Engineer: Our target is the Hpt domain protein from Planctomycetota, possibly just one domain of it. The site mixes oily, flexible methionines with charged arginines. How does a small helical binder cover the former while satisfying the latter?

The target: MTSTTTTNSSIIDYDELIDRMMGSAAMASRMLKRFVETARVDCDDLESTVRLGDKSTLSSLAHRHKGTARTMAMPRVAEVAAELERRAHSDSTSELLGLVDELRQLHGEVSRIEEIGLSNLPCNQGREE

The starting binder: SNEEKLEKLAKEKGLSEEEQELLEKVIQKYQKGAKRNGFDLDWFLEFLIDVLEDDPDEFPKFLRRLVRYFAR

Modelled complex:
């Protein structure tokens, strides 16, 4: 049990993400945009696979999504994907769909962060005063 | 593989031999990083392919930034 999960106020570790892009905030933003654009399709694929009962494909897709989330420095997303991978063969369809819904909620948070974005820092506006 | 796709696309988009060598160095560096922390190299290479397809003029600039960063 770690307290770091309760103190993490950001779904994305921005410092780590930018560090992986070697200090390029522009490329980190571009990578985040690509992740957001593909997240809905990824969740749709996971859901469809759950409904088909294809446990092996589900585990493989969840494994890939876990890796992508880790690449993007999104530990909470990776944790839910890891649970989906681990529970793919044991849980009911309803329980697995619940995990996919958790992923969709997290991706909604990520999408809102992407819309605000590193390129839209409010400190540069002055007038909004 | 995504490595082969990226290298082939770099040639098609007109990257110089020097820029292609830079690309190889960048790929190797991220391959080493992929062994740590579950980094998804295939996903990252797909991202690089998208950048090269969408912004071929910006891709070599990004490569040069990465190589200089590695050399620090």
């Amino acid at each position: 049990m770690t307290s770091t999960t309760t103190t993490n106020s950001s779904i994305i570790d921005y410092d780590e993400l930018i560090d992986r892009m070697m200090g390029s905030a522009a490329m980190a933003s571009r990578m985040l945009k690509r992740f957001v654009e593909t997240a809905r399709v990824d969740c749709d694929d996971l859901e469809s696979t759950v409904r088909l009962g294809d446990k092996s494909t589900l585990s493989s897709l969840a494994h890939r999504h876990k890796g992508t989330a880790r690449t993007m420095a999104m530990p909470r997303v990776a944790e839910v994907a890891a649970e989906l991978e681990r529970r793919a063969h044991s849980d009911s369809t309803s329980e697995l769909l619940g995990l996919v819904d958790e992923l969709r909620q997290l991706h909604g948070e990520v999408s809102r962060i992407e819309e605000i974005g590193l390129s839209n820092l409010p400190c540069n506006q002055g007038r909004e005063e | 593989s995504n490595e082969e796709k990226l290298e082939k696309l770099a040639k098609e988009k007109g990257l110089s031999e020097e820029e292609q060598e830079l690309l190889e160095k960048v790929i190797q560096k991220y391959q080493k990083g992929a062994k740590r922390n579950g980094f998804d190299l295939d996903w990252f290479l797909e991202f690089l392919i998208d950048v090269l397809e969408d912004d071929p003029d910006e891709f070599p600039k990004f490569l040069r930034r990465l190589v200089r960063y590695f050399a620090r």

Analyst: Every structure and outcome here is computed, and none is measured. Each candidate mutates the best design so far, initially the starting binder, and is compared with it.

Engineer: How do you rate tryptophan 43 to aspartate, aspartate 55 to leucine, phenylalanine 62 to serine and phenylalanine 70 to isoleucine?

Analyst: Predicted to be harmful, with no reliable pose. Originally, Trp43 in binder helix 3 sits against the target's Met31, Phe35 and Met72, loop residue Asp55 pairs with target Arg30, and Phe62 in helix 4 covers target Met27. Phe70 has no steady partner. Any of the losses could matter.

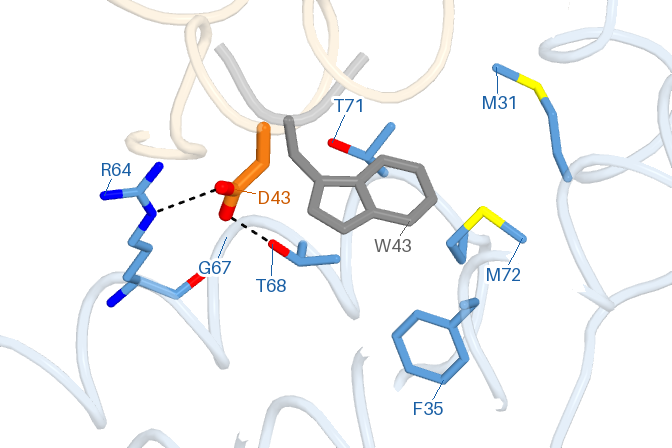
Tryptophan 43 to aspartate near Met31, Phe35 and Met72, with the old side chain gray, the new orange and target residues blue. The close-ups each come from a single predicted structure, whose polar contacts are dashed; the discussion ignores those that don't recur across predictions.

Engineer: Would asparagine 37 to histidine bind more weakly or more strongly?

Analyst: Probably neither; the predictions are roughly equal. In helix 2, asparagine only grazes the target's Arg20 and Arg70, and histidine grazes Arg70 alone.

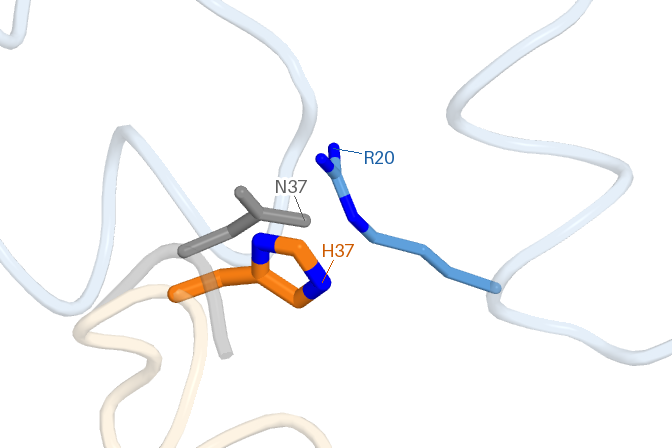
Asparagine 37 to histidine beside target Arg20.

Engineer: Is binding better after valine 51 to isoleucine and aspartate 54 to tyrosine?

Analyst: No, it's predicted to be worse. In helix 3, Val51 rests on target Met27 and Arg30, while Asp54 brushes Arg30. Added bulk may crowd them, but the variant has no trustworthy pose to check.

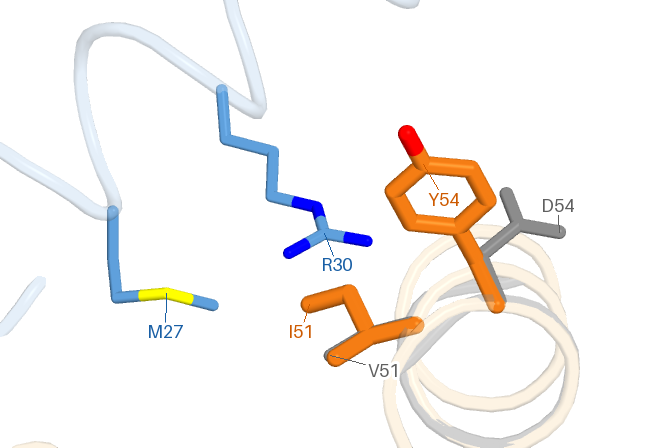
Valine 51 to isoleucine and aspartate 54 to tyrosine, overlaid on the earlier pose near target Met27 and Arg30.

Engineer: Is binding diminished by tyrosine 30 to alanine, phenylalanine 39 to leucine, tryptophan 43 to phenylalanine and aspartate 50 to glutamate?

Analyst: No, it's undiminished in the model. Position 30 loses target Met21, and loop position 39 trades target Arg20 and Thr71 for Arg70. Phe43 keeps most of tryptophan's contacts, and Glu50 still pairs with target Arg34, though near the target's like-charged Glu37.

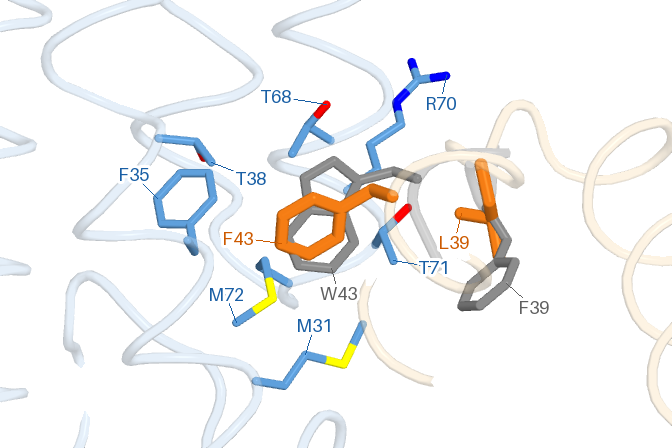
Tryptophan 43 to phenylalanine and phenylalanine 39 to leucine near target Met31, Phe35 and Arg70.

Engineer: Would aspartate 40 to asparagine, phenylalanine 47 to glycine, aspartate 54 to glutamate and leucine 63 to valine hurt?

Analyst: No, they're predicted to help greatly, making this the best design so far. Loop residue Asn40 keeps hydrogen bonds to target Thr68 and Thr71 and adds a backbone bond to Gly67. The longer Glu54 reaches a salt bridge with target Arg30. Gly47 gives up the ring's broad packing, perhaps letting the helix settle, since binder Phe44 now meets target Thr71 and binder Leu48 meets Met27. Position 63 makes no steady contact. No single mutation can take the credit.

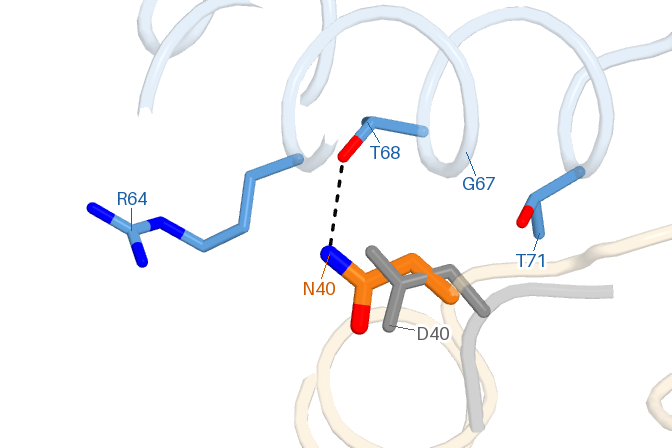
Aspartate 40 to asparagine among target Arg64, Gly67, Thr68 and Thr71.

Engineer: How do you rate phenylalanine 62 to tyrosine with leucine 66 to alanine?

Analyst: Predicted to be beneficial, so both carry forward. Phe62 had only skimmed target Met22, whereas tyrosine lies against Ser24 and Met27. Ala66 meets Met22, which leucine no longer did, suggesting that helix 4 fits more closely. Binder Asn40 also gains a hydrogen bond to the target's Arg64 backbone.

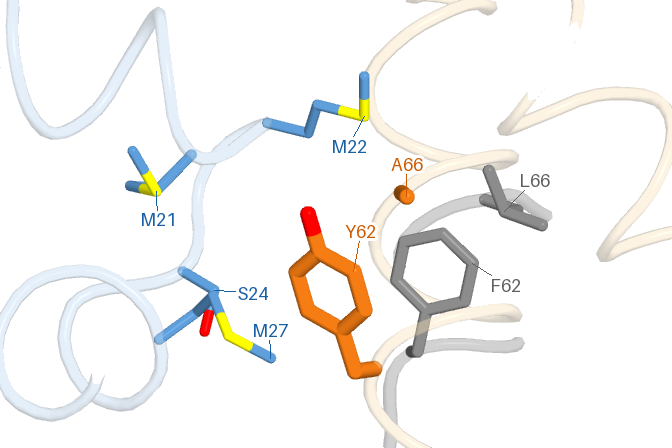
Phenylalanine 62 to tyrosine and leucine 66 to alanine near target Met22, Ser24 and Met27.

Engineer: Would asparagine 40 to proline with arginine 65 to glutamate bind more weakly or more strongly?

Analyst: Far more weakly, by prediction. Proline has neither a side-chain amide nor a backbone NH, and all of position 40's hydrogen bonds disappear. In helix 4, Glu65 also loses arginine's bond to the target's Gly23 backbone.

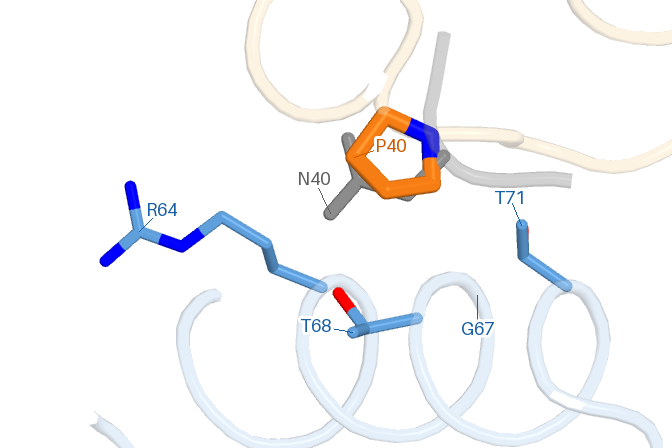
Asparagine 40 to proline near target Arg64, Gly67, Thr68 and Thr71.

Engineer: Is binding better after tyrosine 30 to arginine and asparagine 37 to glutamine?

Analyst: No, it comes out worse in the model. Both helix 2 residues gain hydrogen bonds to target Arg20, and position 30 still touches Met22. But binder Asn40 loses its backbone bond to target Gly67, so the gains may come at the loop's expense.

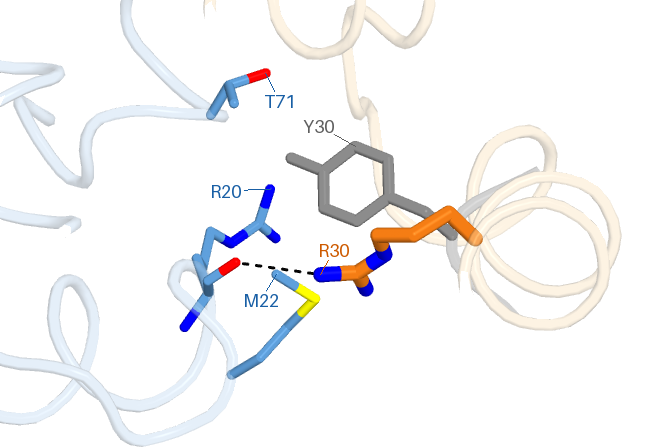
Tyrosine 30 to arginine near target Arg20, Met22 and Thr71.

Engineer: Is binding diminished by glutamate 24 to arginine, phenylalanine 39 to leucine, tryptophan 43 to phenylalanine and glycine 47 to leucine?

Analyst: Yes, predicted binding is sharply diminished. Position 24 stays off the interface and Leu39 keeps its partners. Phe43 loses target Thr71 and a backbone bond to Arg34. Leu47 presses on target Met21, Arg30 and Met31, while binder Phe44 and Leu48 lose contacts. The mutations at 39 and 43 were tolerated in an earlier combination, so I suspect bulk at 47.

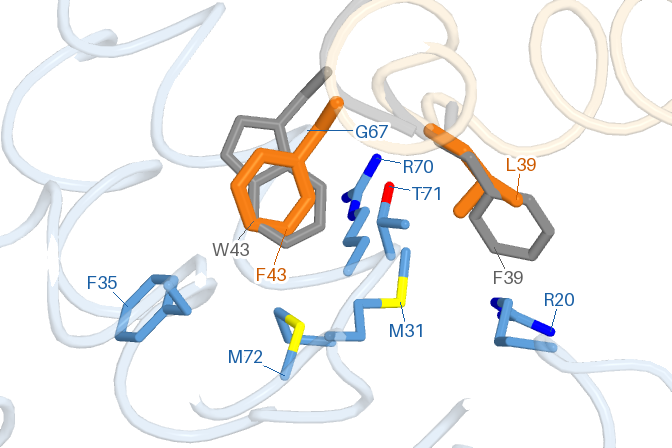
Tryptophan 43 to phenylalanine and phenylalanine 39 to leucine near target Arg20, Met31 and Thr71.

Engineer: Would phenylalanine 39 to arginine, leucine 48 to methionine, valine 51 to alanine and tyrosine 69 to threonine hurt?

Analyst: Yes, they're predicted to hurt. Arg39 puts positive charge beside target Arg20, and Met48 loses leucine's snug contact with Met27 and Met31. Ala51 keeps its partners. In helix 4, Thr69 gives up tyrosine's hydrogen bond to target Asp19 and its packing on Met22 and Gly23. The blame can't be apportioned.

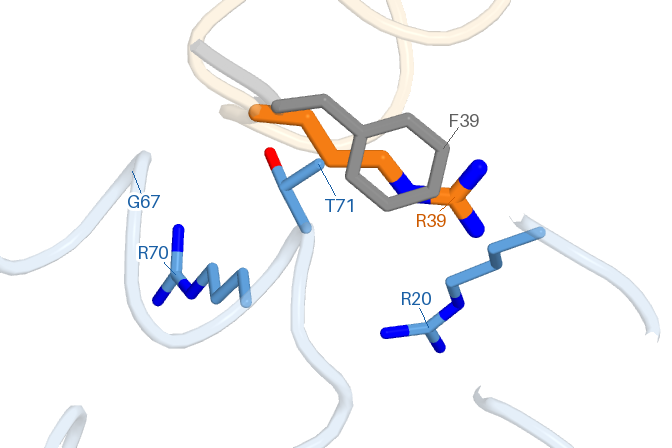
Phenylalanine 39 to arginine near target Arg20, Arg70 and Thr71.

Engineer: How do you rate leucine 48 to phenylalanine with tyrosine 69 to aspartate?

Analyst: Very harmful, the model says. Phe48 exchanges target Met31 for Met22. Asp69 hardly reaches Met22 and loses the bond to target Asp19, an unwelcoming neighbour for another acid.

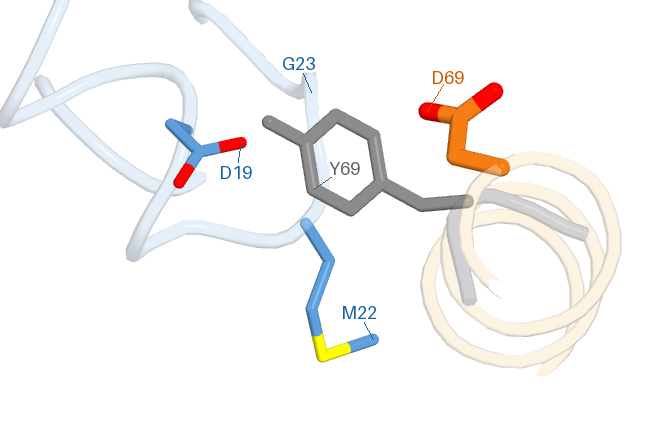
Tyrosine 69 to aspartate near target Asp19, Met22 and Gly23.

Engineer: Would alanine 66 to valine bind more weakly or more strongly?

Analyst: More weakly, by prediction. Both touch target Met22, so the contacts don't explain it. Branched valine may fit tightly or suit the helix less well.

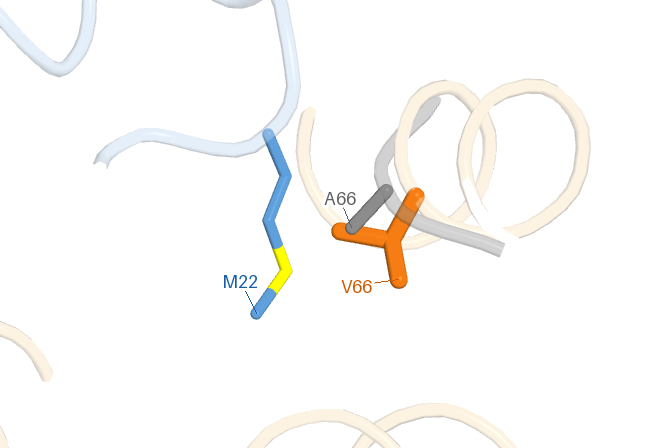
Alanine 66 to valine beside target Met22.

Engineer: Is binding better after phenylalanine 39 to leucine alone?

Analyst: Yes, it's predicted to be better, and becomes the best design so far. Leucine keeps target Arg20, Arg70 and Thr71, while binder Asn37 gains packing on Arg20 and binder Phe44 on Met22. The smaller side chain may let its neighbours approach.

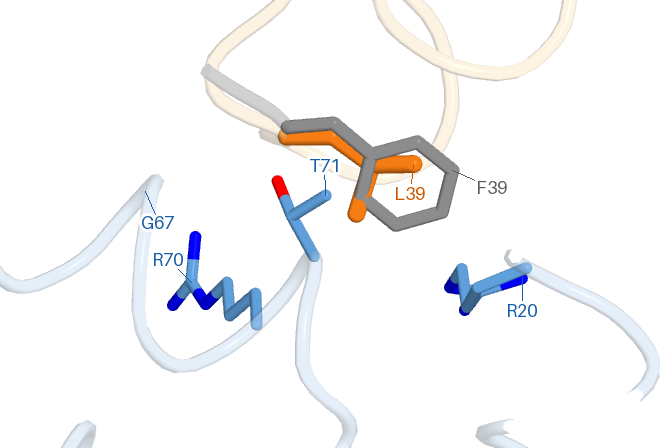
Phenylalanine 39 to leucine near target Arg20, Arg70 and Thr71.

Engineer: Is binding diminished by asparagine 40 to glutamine?

Analyst: Yes, in the model. Backbone bonds to target Gly67 and Thr71 survive, but the hydrogen bonds to Arg64 and Thr68 go. One extra methylene apparently misplaces the amide.

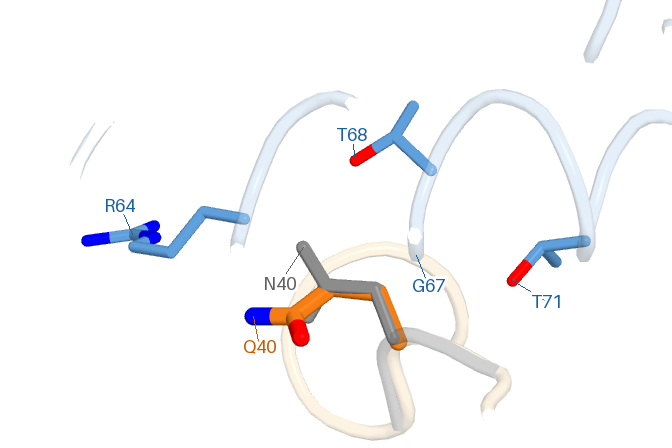
Asparagine 40 to glutamine near target Arg64, Gly67, Thr68 and Thr71.

Engineer: Would asparagine 40 to serine with tyrosine 69 to threonine hurt?

Analyst: Yes, they're predicted to hurt badly. Of position 40's hydrogen bonds, only the one to target Thr71 remains. Thr69 bonds to the target's Met22 backbone but loses Asp19. Both replacements seem too short.

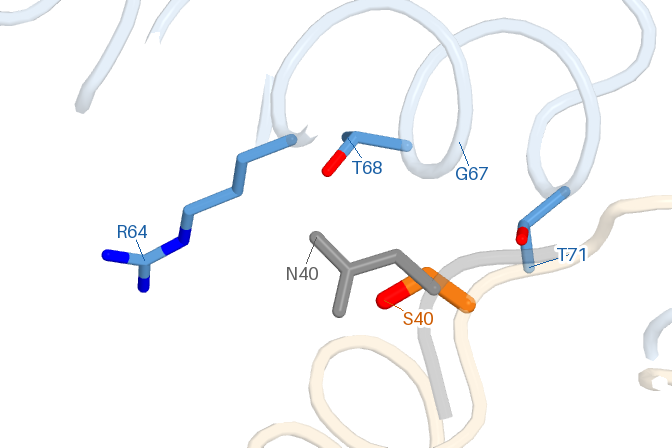
Asparagine 40 to serine near target Arg64, Gly67, Thr68 and Thr71.

Engineer: How do you rate aspartate 50 to glutamate, glutamate 54 to arginine, tyrosine 62 to serine and arginine 65 to phenylalanine?

Analyst: Predicted to be very harmful. Glu50 still pairs with target Arg34, and Phe65 lies against Gly23 and Ser24. The likelier causes are Arg54, which forfeits the salt bridge to target Arg30, and Ser62, which loses the ring's packing on Ala26 and Met27.

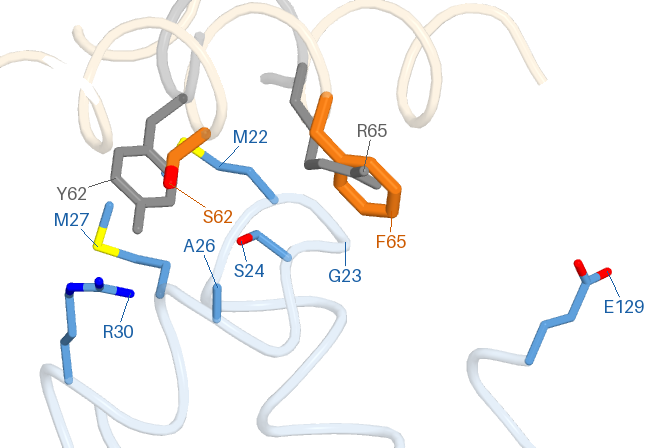
Arginine 65 to phenylalanine and tyrosine 62 to serine near target Gly23, Ser24 and Met27.

Engineer: Would glutamate 46 to glycine bind more weakly or more strongly?

Analyst: Probably neither; predicted binding is about equal. Helix 3 loses a salt bridge to target Arg34, but binder Asp50 supplies another, which may suffice.

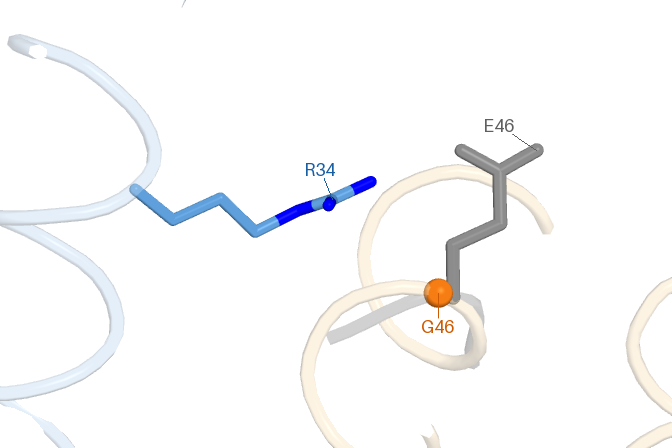
Glutamate 46 to glycine beside target Arg34.

Engineer: Is binding better after phenylalanine 70 to tyrosine?

Analyst: No, it's essentially unchanged in the model. Either ring covers target Met22 from helix 4. Binder Arg72 loses its salt bridge to target Asp19 without evident cost.

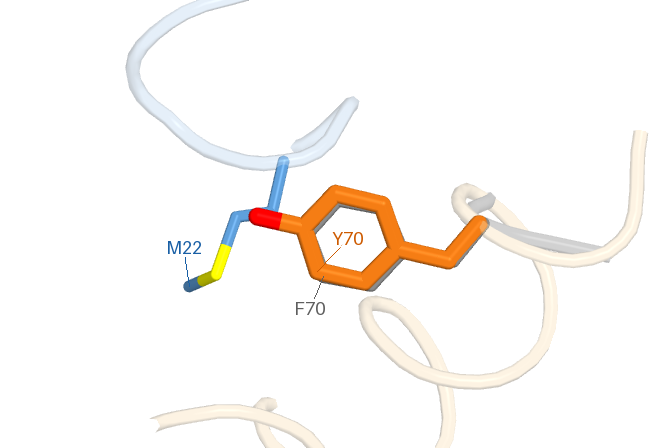
Phenylalanine 70 to tyrosine beside target Met22.

Engineer: Is binding diminished by glycine 38 to lysine?

Analyst: No, predicted binding stays about level. This loop position goes from grazing target Gly67 and Arg70 to resting on Arg70, a contact that seems to add little.

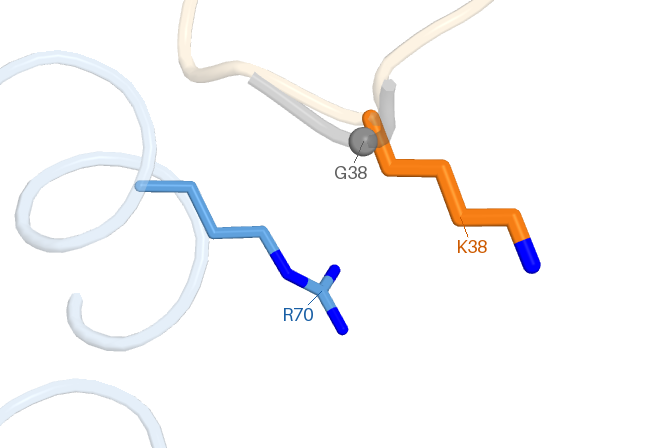
Glycine 38 to lysine beside target Arg70.

Engineer: Which design is best overall?

Analyst: The one with Leu39, Asn40, Gly47, Glu54, Tyr62, Val63 and Ala66. It is predicted to bind far better than the start, with a confidently modelled interface.

Its sequence: SNEEKLEKLAKEKGLSEEEQELLEKVIQKYQKGAKRNGLNLDWFLEGLIDVLEEDPDEFPKYVRRAVRYFAR

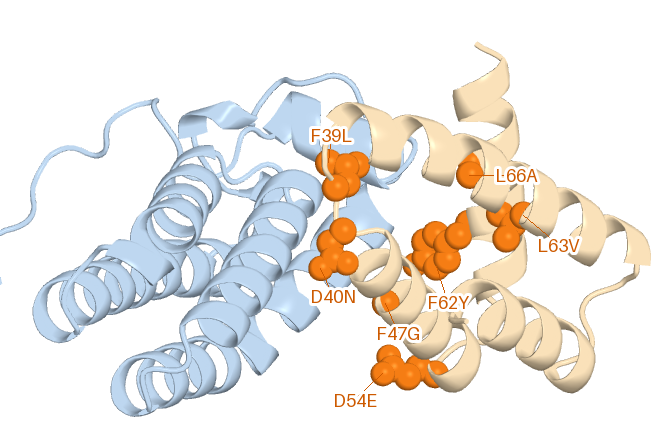
The final complex, target pale blue and binder pale orange, with side chains that differ from the start as orange spheres.

Engineer: So what does this target want from a binder?

Analyst: The predictions favor asparagine at binder position 40, hydrogen bonding along the target's Arg64 to Thr71 stretch, with leucine beside it at 39. They favor an aromatic at 43 against target Met31, Phe35 and Met72, with binder Phe44 and Leu48 covering the methionines too. Tyrosines suit 62, over target Met27, and 69, reaching target Asp19. Acids at 50, 54 and 55 meet target Arg34 and Arg30, while the one at 46 looks dispensable.

Several of these preferences rest on combined mutations; the single ones speak most clearly for Leu39, Asn40 and Ala66. The predictions suggest keeping 47 and 66 small, and avoiding a different reach at 40, short replacements for the two tyrosines, and positive charge at 39 or 54, facing the target's arginines.